Refining a nanobody against a YchJ-like protein

The target is a protein from Flavobacteriaceae that contains a YchJ-like middle NTF2-like domain, and the sequence used here may be just one domain of it. Its binding site brings together helices, strands and loops, with many aromatic side chains among them.

Target sequence: MECPCGSEHKLADCCMPFLQGSQYPTTAEALMRSRYTAYVVANAKYLIDTTHPRTRHLYSKKSILQWASENQWLRLEIESASALQIVFRAYFKDAKGQDHQHYENSTFEFLGEKLYYVSGTFEE

Starting nanobody, 123 residues: QVQLQESGGGLVQAGSSLRLACAATGSYFRILERGWYRQAPGKQRGMVAIISEDGSTNYADSVKGRFTISRDNAKNTVYLQMNSLKPEDTATYYCHAVAVRQRLFSARIRDYWGQGTQVTVSS

Predicted complex (target, then binder):
Amino acid sequence: MECPCGSEHKLADCCMPFLQGSQYPTTAEALMRSRYTAYVVANAKYLIDTTHPRTRHLYSKKSILQWASENQWLRLEIESASALQIVFRAYFKDAKGQDHQHYENSTFEFLGEKLYYVSGTFEE
Amino acid sequence: QVQLQESGGGLVQAGSSLRLACAATGSYFRILERGWYRQAPGKQRGMVAIISEDGSTNYADSVKGRFTISRDNAKNTVYLQMNSLKPEDTATYYCHAVAVRQRLFSARIRDYWGQGTQVTVSS
Repeated sequence: MECPCGSEHKLADCCMPFLQGSQYPTTAEALMRSRYTAYVVANAKYLIDTTHPRTRHLYSKKSILQWASENQWLRLEIESASALQIVFRAYFKDAKGQDHQHYENSTFEFLGEKLYYVSGTFEE
Repeated sequence: QVQLQESGGGLVQAGSSLRLACAATGSYFRILERGWYRQAPGKQRGMVAIISEDGSTNYADSVKGRFTISRDNAKNTVYLQMNSLKPEDTATYYCHAVAVRQRLFSARIRDYWGQGTQVTVSS
């Protein structure tokens, strides 16, 4: 099965090791791709666990699962990538069949040797 | 987006009771705090009662023992039970929410206010 993140690798060789916890991402891009894939497969635990502890309290499994289940995920487009910042678009179709985009400039930080998603700015 | 709608205000005599309600509607939000504030003509808007996500409450000294804030999470509604009303309780009552709005991968804390409901207490 192709990885939903758009890397053109199989899921088993791309994001799945991260989702299963056998490896952890070492770059912001790899972490971002794995978090997108986690949304596609409705893995709320991974999304919470990879969010920095100082912002983690803002997220709920209920809202994550609603977003994941109520929308059809079409593709991820990474527009720029740096060590701690990713600009991306996620394309999805809502329950009424309407197309949408989520544009975000995401910020990441290390806590110890692990990289975490901290926050993002987005256009509504 | 989150919208708040108050109801239950009116004109009552001193000593009477009223129950205000405020329903929150919208998608992809988590309430951190609900509250009631009031503003009489010529005065600043002031806190009346708040209830936090964990259920803890806080009240203005002027209403302690007379007012009770409560909530129904299934209806996303907060209530203010106002007993032993006094003329000085006359004000426009506003409901307030502090909520996390989540959009896909991001979340932000935002404040939301209702349009207000008038409570008038005559002697």

Residues are numbered sequentially along each chain, not by an antibody scheme. All structures and binding changes here come from computer prediction, with nothing measured in the lab.

At the start, most contacts come from the binder's CDR3 loop. Its L104 and F105 lie against a group of largely aromatic target residues that includes Y36, Y39, W67, W73 and F88, and its R110 forms a salt bridge with target E124. From CDR1, binder Y28 and R30 reach target helices. Each candidate is made from the running best and compared with it, and edits always refer to the binder.

The first candidate tries R103I/S106R in CDR3, and binding drops, according to the model. Binder R103 packs against target W67, H102 and F122 and hydrogen-bonds to H102 and the Q101 backbone, while binder S106 hydrogen-bonds to target E104 and Y117. The edited binder cannot be placed reliably, so there are no new contacts to inspect and neither edit can be singled out. The starting design stays.

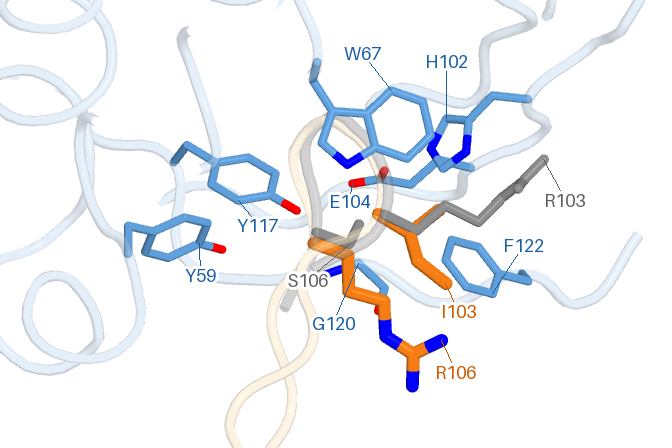
R103I/S106R near target W67, H102, E104 and F122, with old side chains in gray, new ones in orange and target residues in blue. Dashes in these pictures mark polar contacts in a single prediction; the text goes by what most predictions agree on, which may be fewer bonds.

Versus the running best, the L104F variant is probably the stronger binder. The leucine packs against target Y39, W67, W73 and H102. Phenylalanine gives up W67 but adds Y36, F88 and A90, and it keeps the backbone hydrogen bond to Y39. Binder A107 also gains a backbone hydrogen bond to target Y59. The larger side chain seems to fill this hydrophobic pocket more completely, and L104F is carried forward.

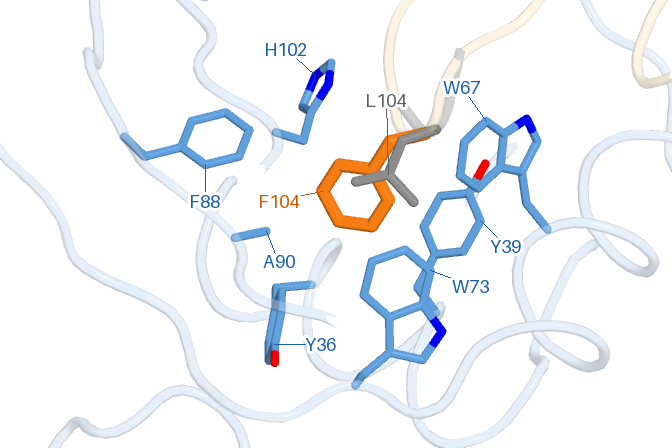
L104F among target Y36, Y39, W67, W73, F88, A90 and H102.

The predicted effect of F104M on binding is neutral. Methionine reaches the same pocket residues as phenylalanine, which suggests that a long, flexible nonpolar chain can stand in for the ring here. Elsewhere, binder Y28 gains a hydrogen bond to target N71, and binder A107 trades its bond to target Y59 for packing against L58. The running best keeps F104.

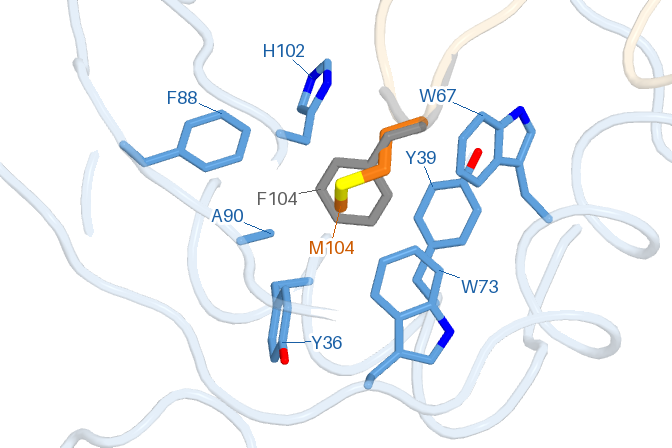
F104M with target Y36, Y39, W73 and F88.

The pair S106A/A107V probably makes a better binder. Alanine at 106 gives up the serine's hydrogen bond to target E104 and rests against G120 as well as F122. Valine at 107 loses the backbone bond to target Y59 but packs against both L58 and Y59. Added nonpolar contact appears to outweigh the lost hydrogen bonds, which is plausible because polar groups must shed water before they can pair. The credit cannot be divided, and both edits are carried forward.

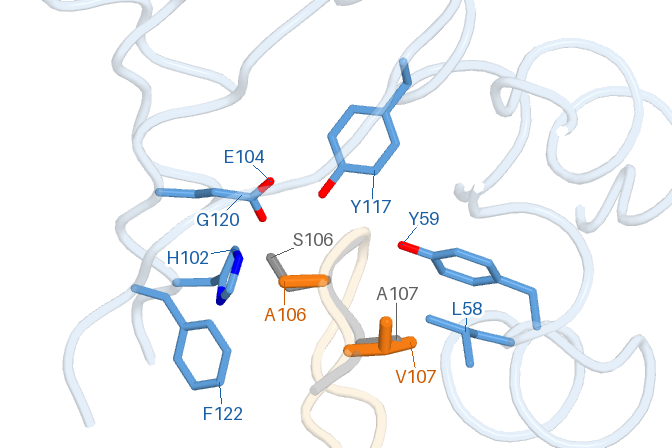
S106A/A107V beside target L58, Y59, E104, G120 and F122.

Given F104G, predicted binding falls sharply. Glycine removes the side chain that touches target Y36, Y39, W73, F88, A90 and H102, and no dependable bound structure emerges. An empty pocket is the likely cause, perhaps together with a more flexible CDR3. F104 stays.

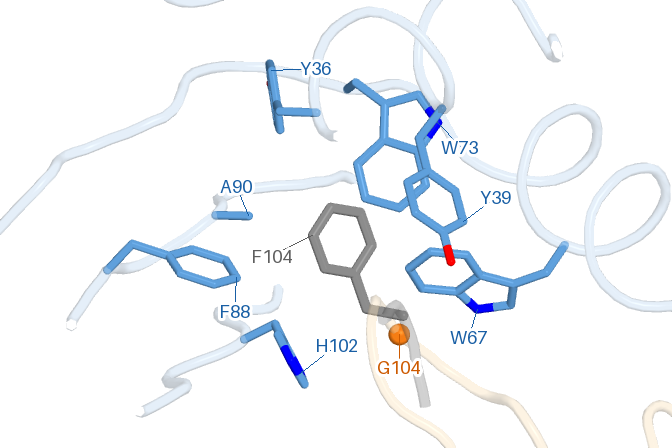
F104G at the pocket lined by target Y36, Y39, W73, F88 and H102.

Placed in the running best, A106I leaves modelled binding about where it was. Isoleucine adds target E104 and T121 to the alanine's contacts with G120 and F122. Its neighbors adjust: binder F105 gains target E104 but loses Y36, and binder R108 loses target F122. There seems to be room for a larger side chain, with the gains offset nearby, so A106 remains.

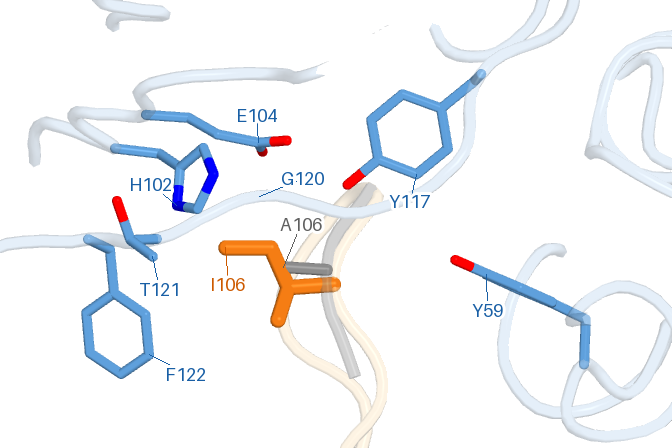
A106I beside target E104, G120, T121 and F122.

With F105L in CDR3, the model predicts weaker binding. The phenylalanine packs against target M32, R35, Y36, Y39, L47, F88 and Y117, whereas leucine retains only M32 and Y39. The backbone hydrogen bonds to target Y59 and Y117 survive, so the loss probably comes from a side chain too small to span this surface. F105 is kept.

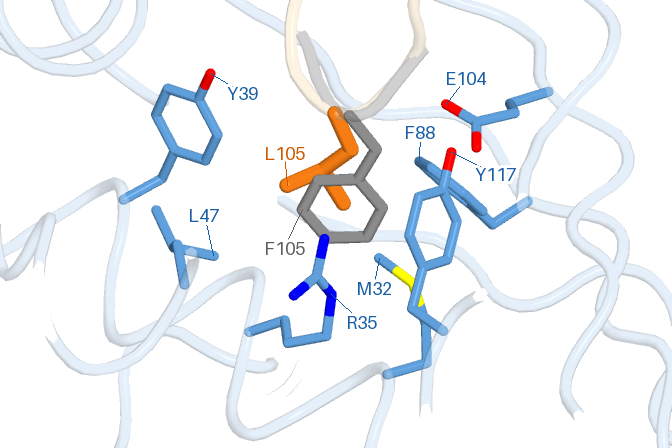
F105L among target M32, R35, Y39, L47, F88 and Y117.

Compared with the running best, F29L/F104Y is probably a much weaker binder. Binder F29, in CDR1, only grazes target S63, while F104 fills the pocket, and the variant has no trustworthy placement on the target. A tyrosine hydroxyl may be hard to accommodate in that nonpolar space, but changing F29 could also disturb the shape of CDR1. Neither edit is adopted.

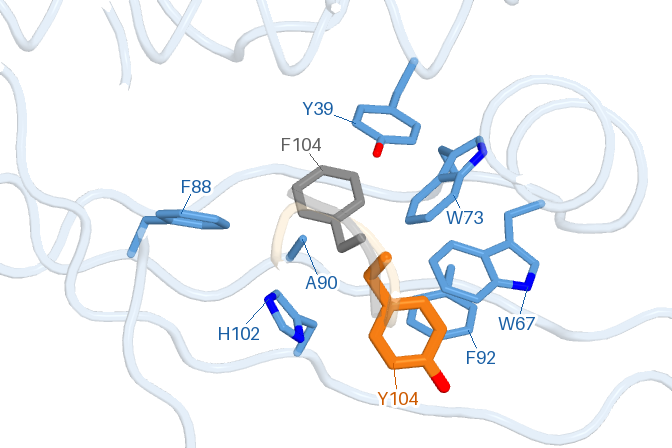
The F104Y edit among target Y39, W67, W73, F88, A90 and F92.

Tried now alongside A106 and V107, F104M has a neutral effect on computed binding. Methionine again matches the ring's contacts with target Y36, Y39, W73, F88, A90 and H102 and preserves the backbone bond to Y39. Similar filling of the pocket probably explains the tie, and the running best is unchanged.

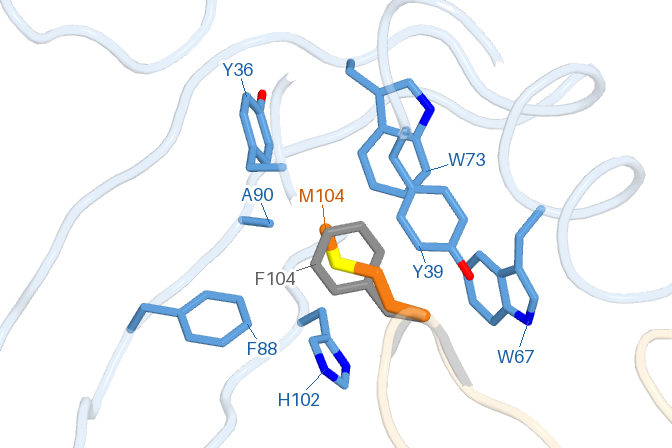
F104M with target Y39, W73, F88, A90 and H102.

The CDR1 pair Y28L/R30M probably makes a worse binder. Binder Y28 packs against target Q66 and W67 and hydrogen-bonds to E70, but leucine holds no lasting contact. At position 30, methionine exchanges the arginine's bond to the target H57 backbone for packing against L58, Y59 and S60. That packing does not appear to cover the losses, and both edits are dropped.

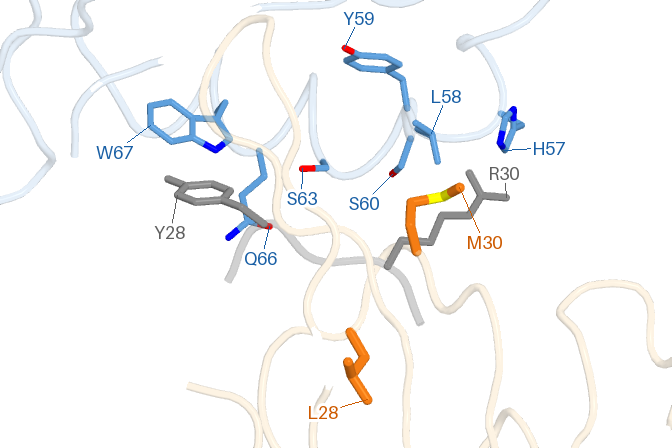
Y28L/R30M near target H57, L58, Y59, S60, Q66 and W67.

On its own, Y28M shifts predicted binding unfavorably. Like leucine, methionine fails to stay in touch with the target. CDR3 also loosens, as binder V100 loses target L58 and binder Q102 loses target S63. The tyrosine may therefore help seat the whole nanobody in a way that a nonpolar chain cannot. Y28 stays.

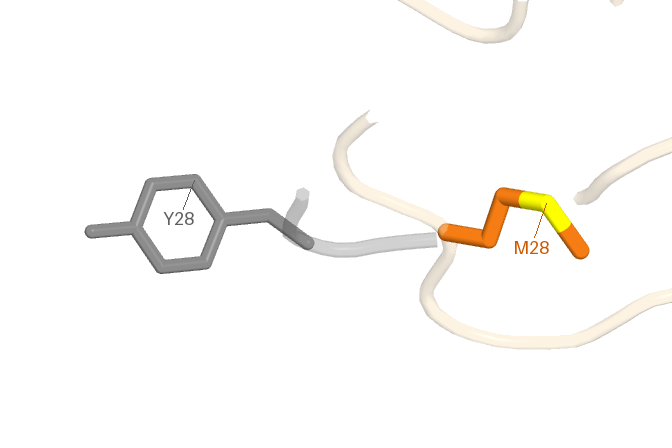
Y28M with the old binder laid onto the new pose, and no target residue close enough to draw.

The next candidate tries Y28Q/V107M, and modelled binding drops steeply. It replaces both the tyrosine against target Q66 and W67 and the valine against target L58 and Y59, and the resulting complex is too uncertain to read. The outcome fits the other replacements of Y28, although the longer side chain at 107 could also be responsible. The running best stands.

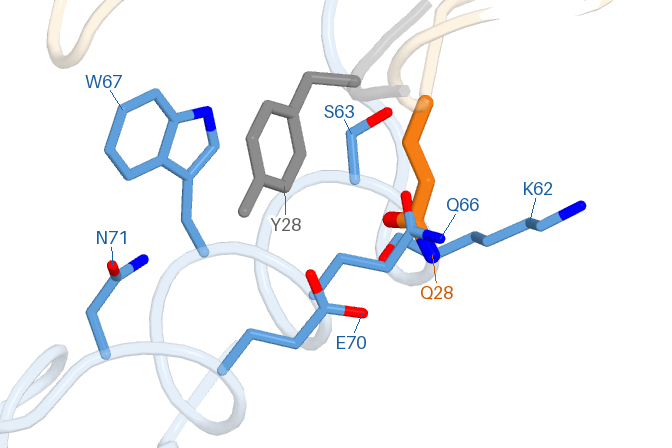
The Y28Q edit, with the variant laid onto the earlier design's pose, near target S63, Q66, W67, E70 and N71.

Against the running best, the R103Y variant is probably a far stronger binder. Of the arginine's partners, target Q101, H102, W67 and F122, tyrosine keeps only F122, so its own contacts do not explain the gain. Elsewhere, binder Q102 gains hydrogen bonds to target S63 and the I64 backbone, and binder R30 packs against target S60. Binder Y28 loses its bond to target E70, and binder A106 loses target G120. One reading is that the tyrosine lets CDR3 settle better against the helix containing S63. R103Y is carried forward.

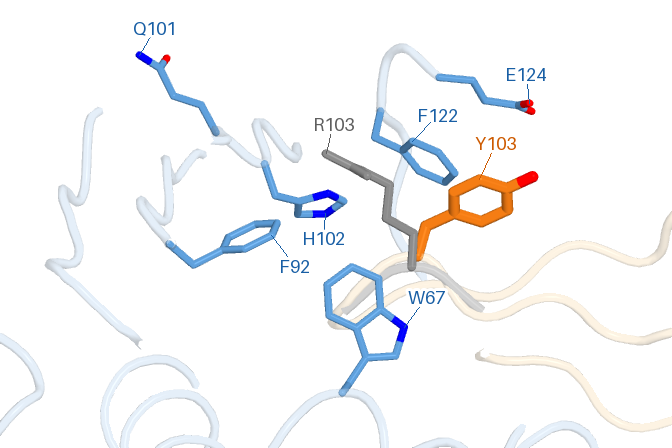
R103Y near target W67, Q101, H102 and F122.

The expected effect of S27R/A99I is neutral. In CDR1, binder S27 just brushes target Q66 and E70, whereas arginine forms a salt bridge with E70. Position 99, in CDR3, has no stable target contact as either alanine or isoleucine. The new charge pair brings no evident benefit in this combination, and neither edit is kept.

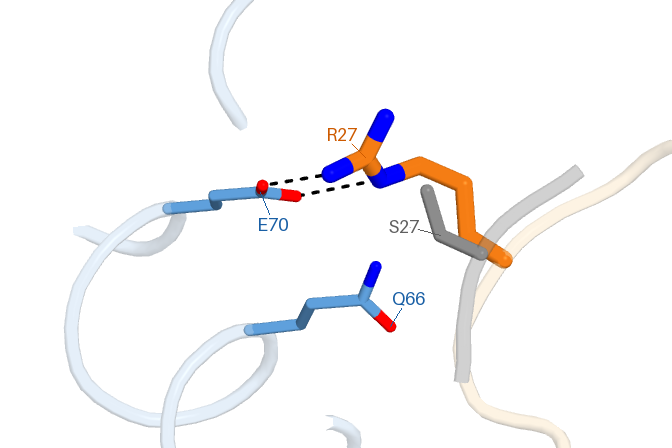
The S27R edit beside target Q66 and E70.

With Y103 in place, F104M probably makes a worse binder. The phenylalanine now also touches target W67, which methionine misses. Binder Y103 gains a backbone bond to target H102, but binder Q102 loses its hydrogen bonds to target S63 and I64, along with its packing against I64. The ring may help hold the loop in the arrangement that came with R103Y. An edit that is neutral in one background can be costly in another, and F104 stays.

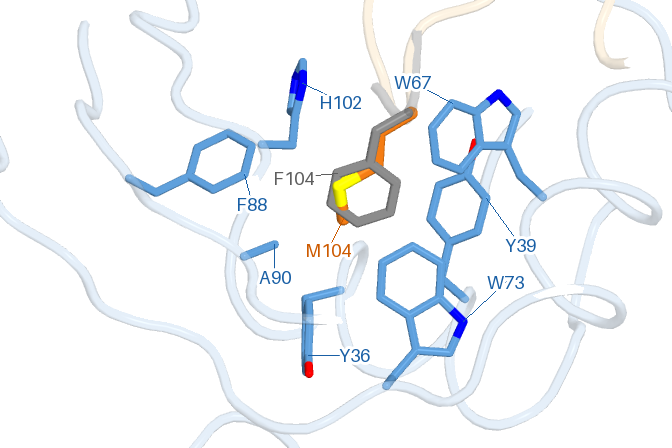
F104M among target Y36, Y39, W67, W73 and F88.

Given S27R alone, predicted binding stays level. The arginine again forms a salt bridge with target E70, where serine makes only glancing contact. At the edge of an interface, water competes for both charges, which may be why the pair adds so little. S27 is retained.

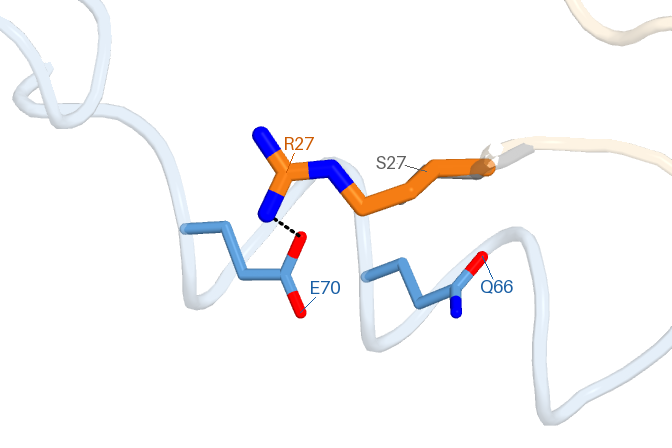
S27R with target Q66 and E70.

The best design overall carries R103Y/L104F/S106A/A107V, all in CDR3. Its interface is modelled with confidence, and it is predicted to bind far better than the starting nanobody.

Final sequence: QVQLQESGGGLVQAGSSLRLACAATGSYFRILERGWYRQAPGKQRGMVAIISEDGSTNYADSVKGRFTISRDNAKNTVYLQMNSLKPEDTATYYCHAVAVRQYFFAVRIRDYWGQGTQVTVSS

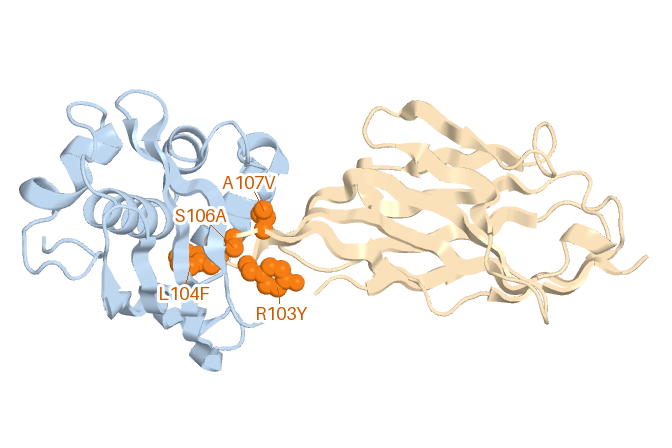
The final complex, with the target in pale blue, the binder in pale orange and the side chains that differ from the start as orange spheres.

For this target, the predictions favor a CDR3 anchored by phenylalanines at binder positions 104 and 105. The first fills the pocket around target Y39, W73 and F88, and the second spreads across target M32, Y36 and Y117. Beside them, the predictions favor tyrosine at 103, against target F122, with binder Q102 hydrogen-bonding to target Y39, S63 and I64. Alanine at 106 and valine at 107 work well as a nonpolar pair, and isoleucine is tolerated at 106. In CDR1, tyrosine is preferred at 28, against target Q66 and W67.

The predictions argue against glycine at 104, leucine at 105 and replacing Y28. Methionine at 104 is tolerated only before Y103 arrives, and tyrosine at 104 remains suspect, though it is never tried alone. A salt bridge from position 27 to target E70 offers no clear gain in predicted binding, so the stronger case is for well-fitted aromatic and nonpolar side chains at the center of the site.